# Side-chain substitutions in an antibody against a DUF1488 protein

The target was a DUF1488 family protein from Burkholderiales. The site on it combined an N-terminal loop, neighbouring strands and a helical face.

Target sequence: MNDVRPPVYAGHDSVIVRMPIGRRLVRAIITREALETRFAAGHSQQDWVEAYHAHAQAIEAVVQDKLAKACPEPILISKYDF

Starting antibody Fv: VH: QVQLQESGPGLVKPSETLSLTCTVSGFSISGDPYHWVRQAPGKGLEWLGVIDELRQPHYNTPFTSRLTISVDTSKNQFSLKLSSVTAADTAVYYCAREGFSDLFHWGQGTLVTVSS VL: EIVLTQSPDFQSVTPKEKVTITCRASQSVRSKLHWYQQKPDQSPKLLIKHASELVSGIPSRFSGSGSGTDFTLTINSLEAEDAATYYCQQIFIAPFTFGQGTKLEIK

Predicted complex (target, then binder):
């Protein structure tokens, strides 16, 4: 199963993504803590990016839920969303 | 249709700053990442950096101290500055857009020669 | 830094033959790898995105395969217009490095 999502960018404390939902790309920020504590990521930017790709479906579900609640972009996803 | 056009001086003296602008037409630059890539004559492609969708720069390791990528949304332009250039910085410089359905649209490239 | 190593560096090929170009990543990039074609004095042109997805408008003789560290670009019945230099690029994590290139020439 190929992941055709756009490139992902690791920031200082987060991973920044654009997720295709419907006919648009939705900007989201996933915190380092969410990736490390909920998805067992290691502590490097590469580890965060790997964890995002391994768990992208769970993250997408949170983004869709927050969009349904009219949360503004970029959608912030923290450890408390899981 | 998205079009990208690089512009700037074709000749830069050693130790000075190379400065280029990429003008985007047919699309707003807001929301998309934009990349700079170069190619020395007869050599391969070298990725320089990107400004991401939140306007944070990410630079290739050899360039972190010399490279600045910035954006001016009011002019629909993004820019590259490379300081302290040498002859090794002689290259064709490309800008590229990271879009949704066509992941990378490339400009035509502009040759910059570093010579005294 | 993820290093991409292409093979071969250069290949002289006969039209209508099958050509295979490989790209090996120093660590896994999952399927986050693009293939480009570049002709002299032109910008690179995206052929294959995400390892295997053919870009709209690219001839079906081009295909890509692989995931993880080992990737292949295949041209099934080379045409004269396919003489060019080919590059892979990983888009898994910045810096988004390129392979060193593979030059194809027609015999």

All structures and outcomes here were computed, and none was tested experimentally. Numbering is sequential along each chain, with no antibody scheme applied. Antibody residues are marked VH or VL, and unmarked residues are the target's.

In the starting model, VH surrounded loop residue Tyr9 and met the strands around Arg18. VL covered the loop from Asn2 to Pro7 and the helical face from Gln45 to His53.

## 1. VH E98D

VH Glu98, in CDR-H3, formed a salt bridge and a backbone hydrogen bond with Arg18, hydrogen-bonded to Tyr9 and lay against Pro7. Shortening it to aspartate greatly weakened predicted binding relative to the start. No reliable pose emerged. Since the charge was preserved, the carboxylate probably needed glutamate's extra methylene to reach both Tyr9 and Arg18.

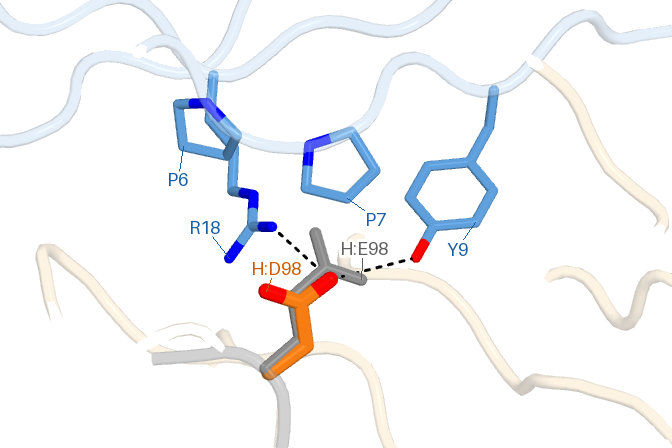
VH E98D near Pro7, Tyr9 and Arg18, with the old side chain gray, the new one orange and target residues blue. Here and below, any dashes link polar atoms that lie close in one sampled model; the discussion ignores those that don't recur across predictions.

## 2. VH E53R

VH Glu53, in CDR-H2, rested on strand residues Ile16, Arg18 and Arg27. Modelled binding after E53R was weaker. The antibody adopted a different pose, in which the new arginine formed a salt bridge with the target's Glu33. A long, positive side chain may have been hard to accommodate beside two target arginines.

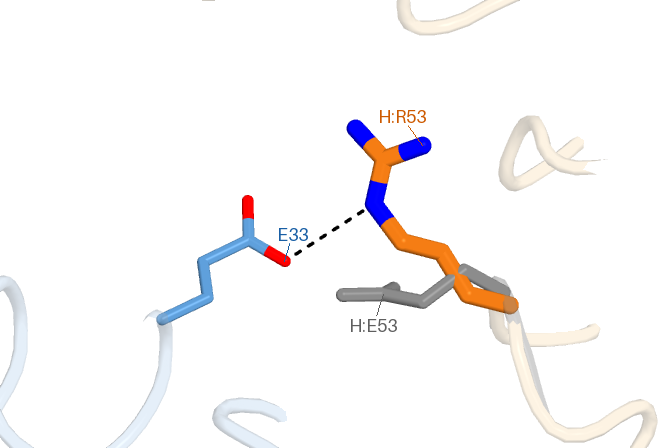
VH E53R near target Glu33, with the old binder laid onto the new pose.

## 3. VH D52S

VH Asp52, also in CDR-H2, sat against Tyr9. When serine replaced it, predicted binding was sharply weakened, and the antibody could not be placed with confidence. Aspartate may have helped shape the loop around the tyrosine, although this contact alone did not explain so large a loss.

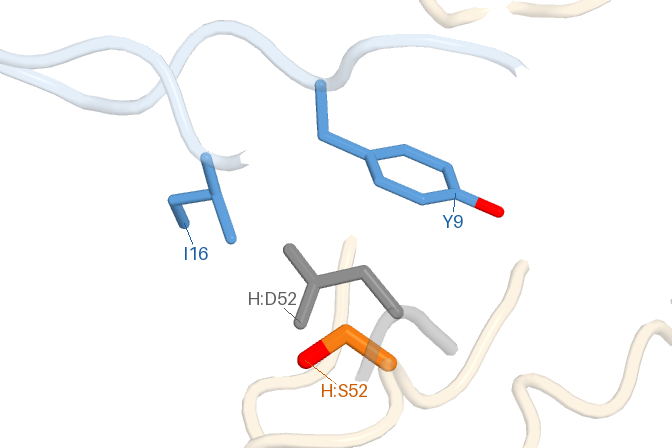
VH D52S beside Tyr9 and Ile16.

## 4. VL I93N

VL Ile93, in CDR-L3, lay across Gln45, Gln46 and Val49 on the helical face. The model suggested that I93N left affinity far lower than before, with no dependable pose. Asparagine, similar in size but polar, was probably a poor partner for the hydrophobic Val49.

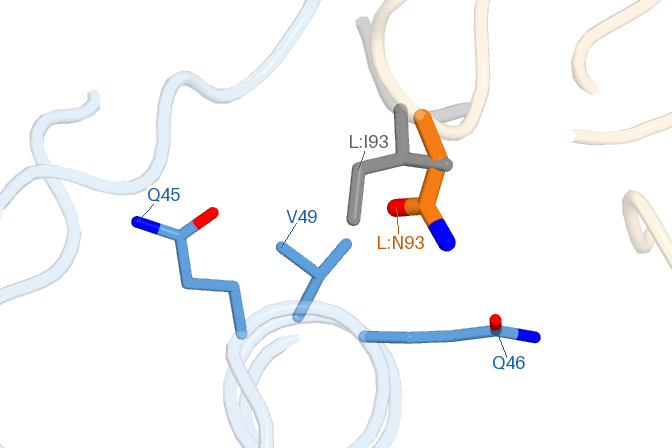
VL I93N near Gln45, Gln46 and Val49, overlaid on the earlier pose.

## 5. VL K32F + VL I91G

VL Lys32, in CDR-L1, formed a salt bridge with Asp3, hydrogen-bonded to the backbone of Asp3 and Arg5, and touched His53. VL Ile91, in CDR-L3, met Pro7. Following K32F + I91G, computed binding was greatly reduced, and the pose became uncertain. Phenylalanine could not supply lysine's polar bonds, and glycine offered no side chain to the proline, so either might have been responsible.

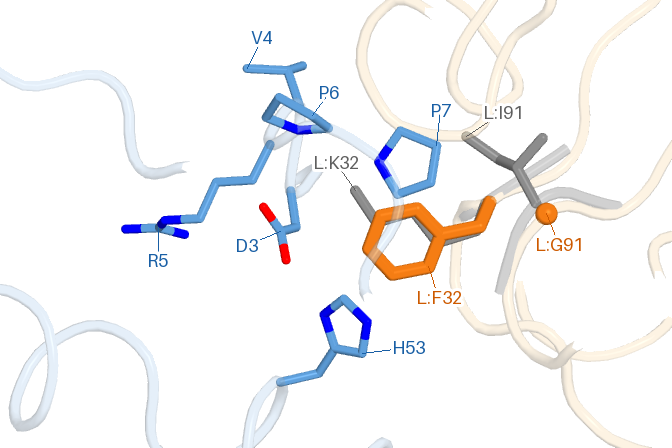
VL K32F + VL I91G near Asp3, Arg5, Pro7 and His53, overlaid on the earlier pose.

## 6. VL R30N + VL I93L

VL Arg30, in CDR-L1, paired with the charge of Glu50 and leaned on His53, while VL Ile93 covered the Val49 patch. The R30N + I93L form was predicted to perform far worse than the start, still the best design so far. No convincing complex was obtained. Losing the salt bridge was a plausible cause, but leucine's different branching could also have mattered.

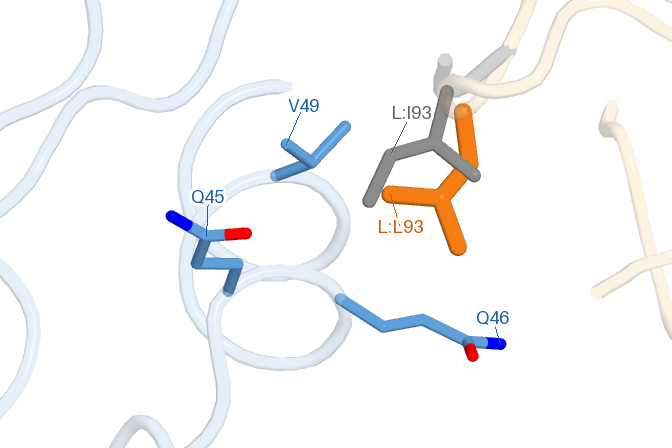
VL I93L near Gln45, Gln46 and Val49, overlaid on the earlier pose.

## 7. VH E53S + VL I93V

This mutant shortened both VH Glu53, which touched Ile16, Arg18 and Arg27, and VL Ile93, which touched Gln45, Gln46 and Val49. The pair improved predicted binding and was carried forward. Serine still met both arginines, while valine retained only Val49. Relief of crowding might have outweighed the lost contacts, but this comparison could not assign the gain to either substitution.

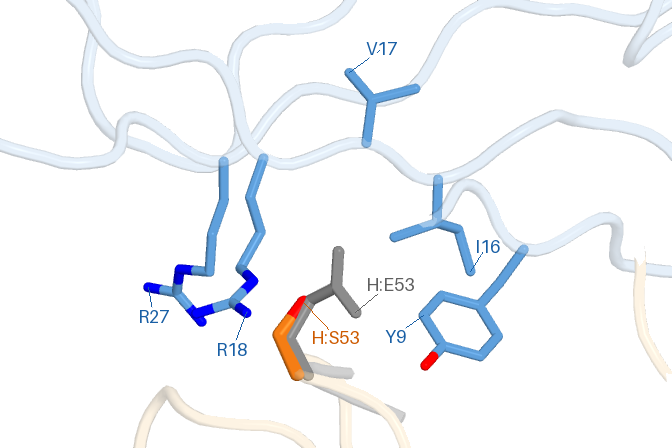
VH E53S beside Ile16, Arg18 and Arg27.

## 8. VH S53E

VH Ser53, lying against Arg18 and Arg27, was returned to glutamate while VL Val93 stayed. Predicted binding after S53E was much weaker, with no trustworthy pose. This pointed to serine as the helpful half of the preceding pair. Small size apparently mattered more here than a charge complementary to the arginines.

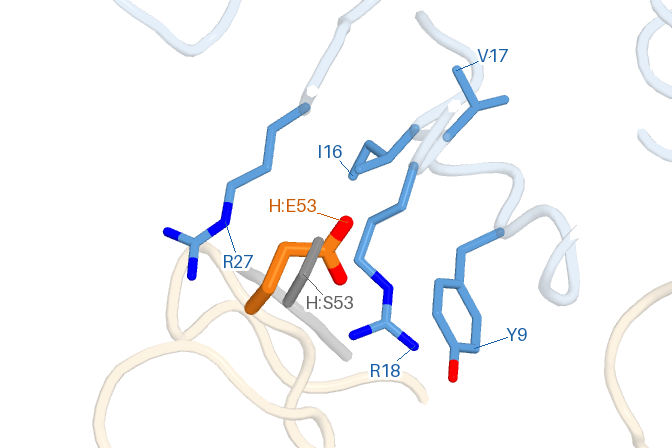
VH S53E beside Ile16, Arg18 and Arg27.

## 9. VH L54D

VH Leu54, in CDR-H2, nestled among Ile16, Arg27, Ile29 and Pro74. When L54D was introduced into the best design so far, computed binding was severely weakened. The model found no secure placement. Burying a carboxylate against this mostly hydrophobic patch would likely have cost more in lost hydration than Arg27 could repay.

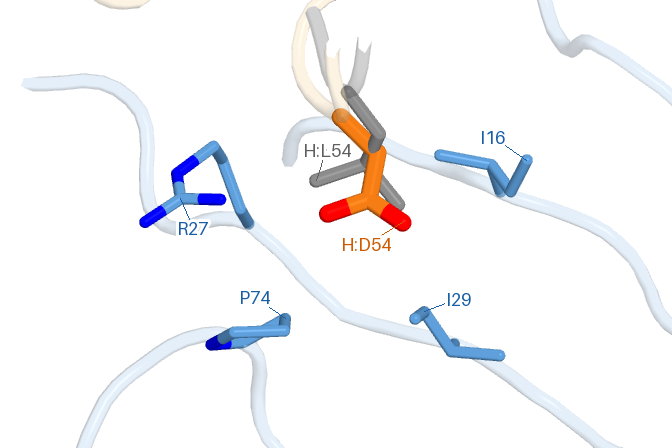
VH L54D among Ile16, Arg27, Ile29 and Pro74.

## 10. VL E53T

VL Glu53, in CDR-L2, only grazed Val4. The model suggested that E53T left affinity higher than before, and the substitution was kept. Threonine formed a hydrogen bond with Asn2, so a short polar side chain seemed to suit this end of the loop. Removing a negative charge in the vicinity of Asp3 may also have helped.

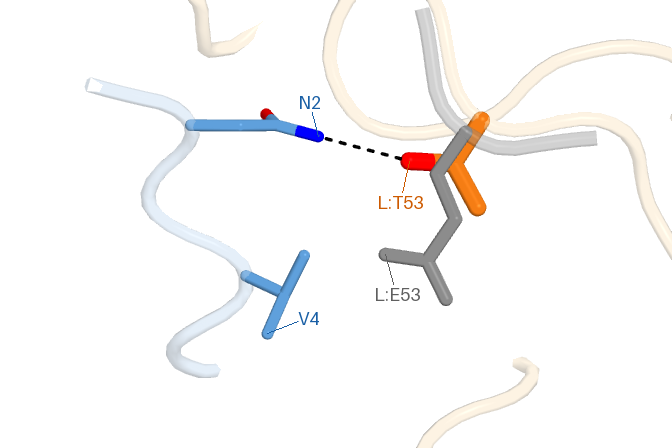
VL E53T beside Asn2 and Val4.

## 11. VH S53E

With VL Thr53 in place, VH Ser53, still against Arg18 and Arg27, was again changed to glutamate. Following the substitution, predicted binding was greatly reduced. This time contacts could be read: glutamate touched Ile16, Arg18 and Arg27 but made no salt bridge. Its charge may therefore have been partly buried without a well-placed partner.

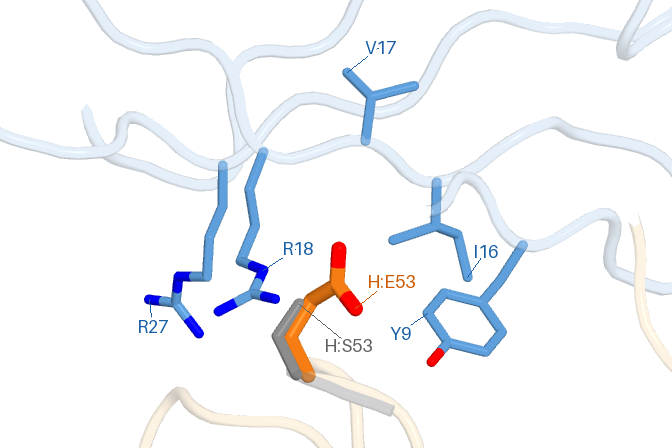
VH S53E near Tyr9, Ile16, Arg18 and Arg27.

## 12. VH D32Q + VL F92N

VH Asp32, in CDR-H1, formed a salt bridge with Arg18, and VL Phe92, in CDR-L3, covered Val49, Glu50 and His53. In the model, the D32Q + F92N form performed far worse than the best design so far and lacked a reliable pose. The missing charge, the missing aromatic surface or both could have accounted for this.

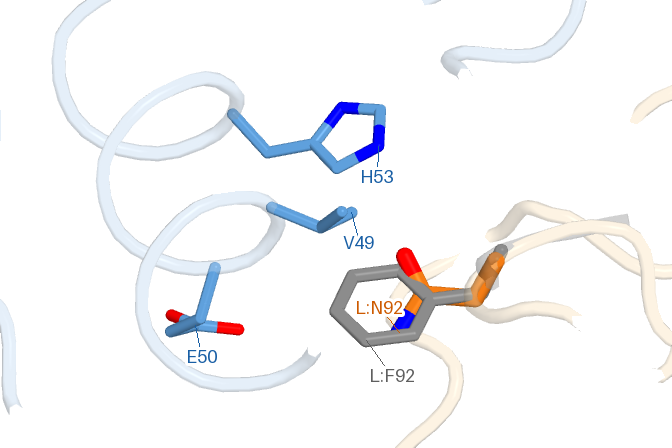
VL F92N near Val49, Glu50 and His53, overlaid on the earlier pose.

## 13. VH L54F + VL R30F

VH Leu54 contacted Ile16, Ile29 and Pro74, while VL Arg30 bridged to Glu50 and touched His53. Changing both to phenylalanine greatly weakened predicted binding. VH Phe54 kept leucine's partners and added Arg27, which VH Ser53 ceased to touch. VL Phe30 lay on His53 and Ala54, without the salt bridge. That loss or crowding in CDR-H2 could have been to blame.

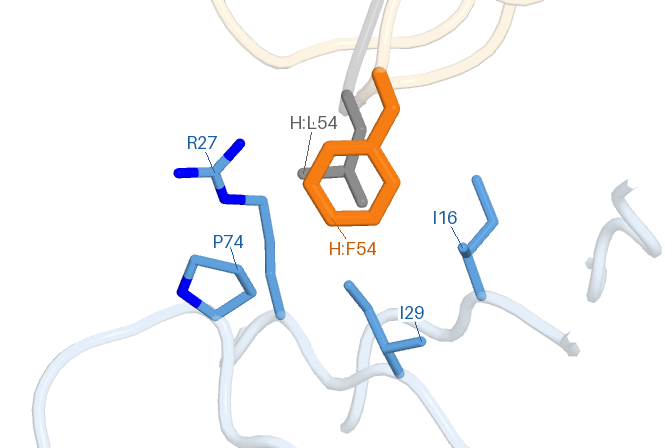
VH L54F among Ile16, Arg27, Ile29 and Pro74.

## 14. VH R55G

VH Arg55, in CDR-H2, had no persistent contact with the target. Computed binding after R55G was weaker. Glycine made no lasting contact either, although VL His50 lost a hydrogen bond to the backbone of Val4. Local contacts did not explain the result; glycine may have made the loop too flexible.

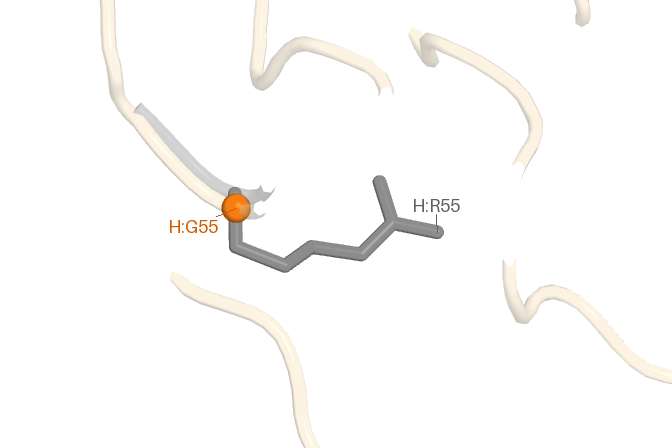
VH R55G, with no target residue close enough to be drawn.

## 15. VH D52Y

VH Asp52, still against Tyr9, was changed to tyrosine. When this substitution entered the best design so far, predicted binding was greatly weakened and no pose was well supported. The ring may have been too bulky. Because the smaller serine had also fared badly, the position seemed to need aspartate's particular size and polarity.

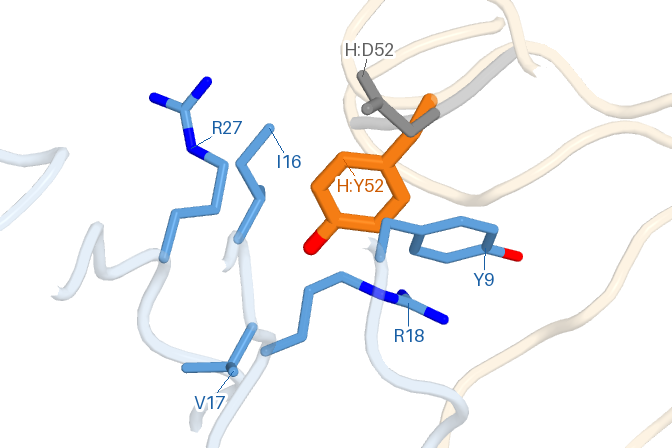
VH D52Y near Tyr9, Ile16 and Arg18, overlaid on the earlier pose.

## 16. VL V93I

VL Val93, which by now touched only Gln46, was returned to isoleucine. The model suggested that V93I raised affinity, and this mutant became the best design so far. Isoleucine again spanned Gln45, Gln46 and Val49, its extra carbon probably filling the gap to the helix. Mutant 7 had thus likely improved despite its valine.

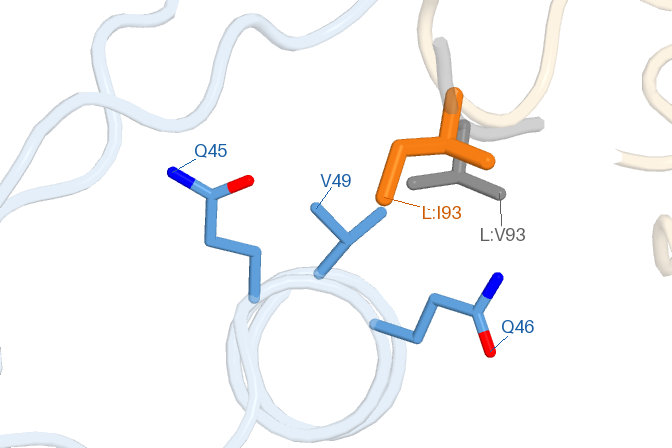
VL V93I against Gln45, Gln46 and Val49.

## 17. VH L54F + VL K32Y

VH Leu54 occupied the patch of Ile16, Ile29 and Pro74, while VL Lys32 engaged Asp3, the Arg5 backbone and His53. Following L54F + K32Y, predicted binding was reduced. The phenylalanine added Arg27, but VH Ser53 lost touch with both arginines. The tyrosine gave up the target's loop and hydrogen-bonded to His53, with which VL Phe92 also gained a backbone hydrogen bond. VL Arg30 lost its bridge to Glu50. The new bonds apparently did not make up for the losses, though neither substitution was tested alone.

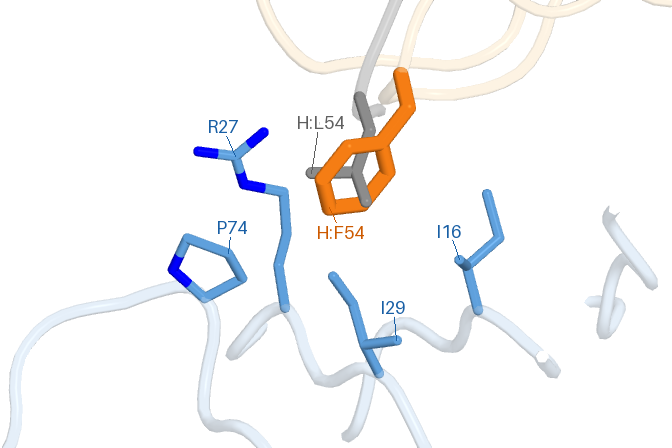
VH L54F beside Ile16, Arg27, Ile29 and Pro74.

## 18. VH E98F + VH D102W

In CDR-H3, VH Glu98 bonded to Tyr9 and Arg18 and touched Pro7, whereas VH Asp102 merely brushed Val4 through Pro7. The E98F + D102W form was predicted to perform far worse than the best design so far, and its placement was uncertain. Losing glutamate's polar bonds was a likely cause, consistent with mutant 1, but tryptophan's bulk could have contributed.

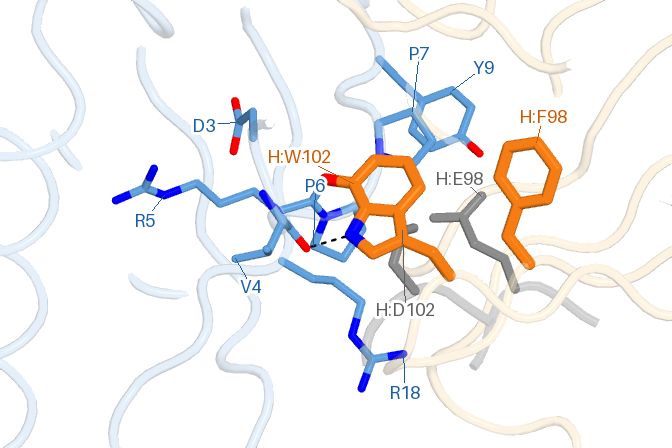
VH E98F + VH D102W near Val4, Pro7, Tyr9 and Arg18.

## The best design and what the target favored

Mutant 16 was the best design overall. It differed from the start by VH E53S + VL E53T, had a confidently modelled interface and was predicted to bind far better.

Final sequence: VH: QVQLQESGPGLVKPSETLSLTCTVSGFSISGDPYHWVRQAPGKGLEWLGVIDSLRQPHYNTPFTSRLTISVDTSKNQFSLKLSSVTAADTAVYYCAREGFSDLFHWGQGTLVTVSS VL: EIVLTQSPDFQSVTPKEKVTITCRASQSVRSKLHWYQQKPDQSPKLLIKHASTLVSGIPSRFSGSGSGTDFTLTINSLEAEDAATYYCQQIFIAPFTFGQGTKLEIK

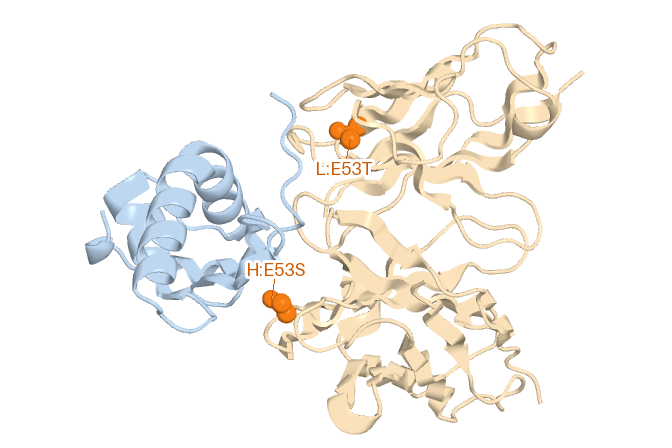
The final complex, with the target pale blue, the binder pale orange and the side chains changed from the start as orange spheres.

Around Tyr9 and Arg18, the predictions favored acids of specific length: glutamate at VH 98 to reach both, and aspartate at VH 52 against the tyrosine. On the strands they favored a small serine at VH 53 and a hydrophobic leucine at VH 54. Isoleucine at VL 93 best suited the helix near Val49, and threonine at VL 53 supplied a hydrogen bond to Asn2.

They also supported keeping the aromatic VL Phe92 and the salt bridges from VH Asp32 to Arg18, VL Arg30 to Glu50 and VL Lys32 to Asp3, although that evidence came only from paired substitutions.

The predictions argued against long charged side chains at VH 53, polar replacements at VH 54 or VL 93, and glycine at VH 55, even though that position made no steady contact. Every mutant that introduced an aromatic ring also fared worse, so a close fit appeared to matter more than added bulk.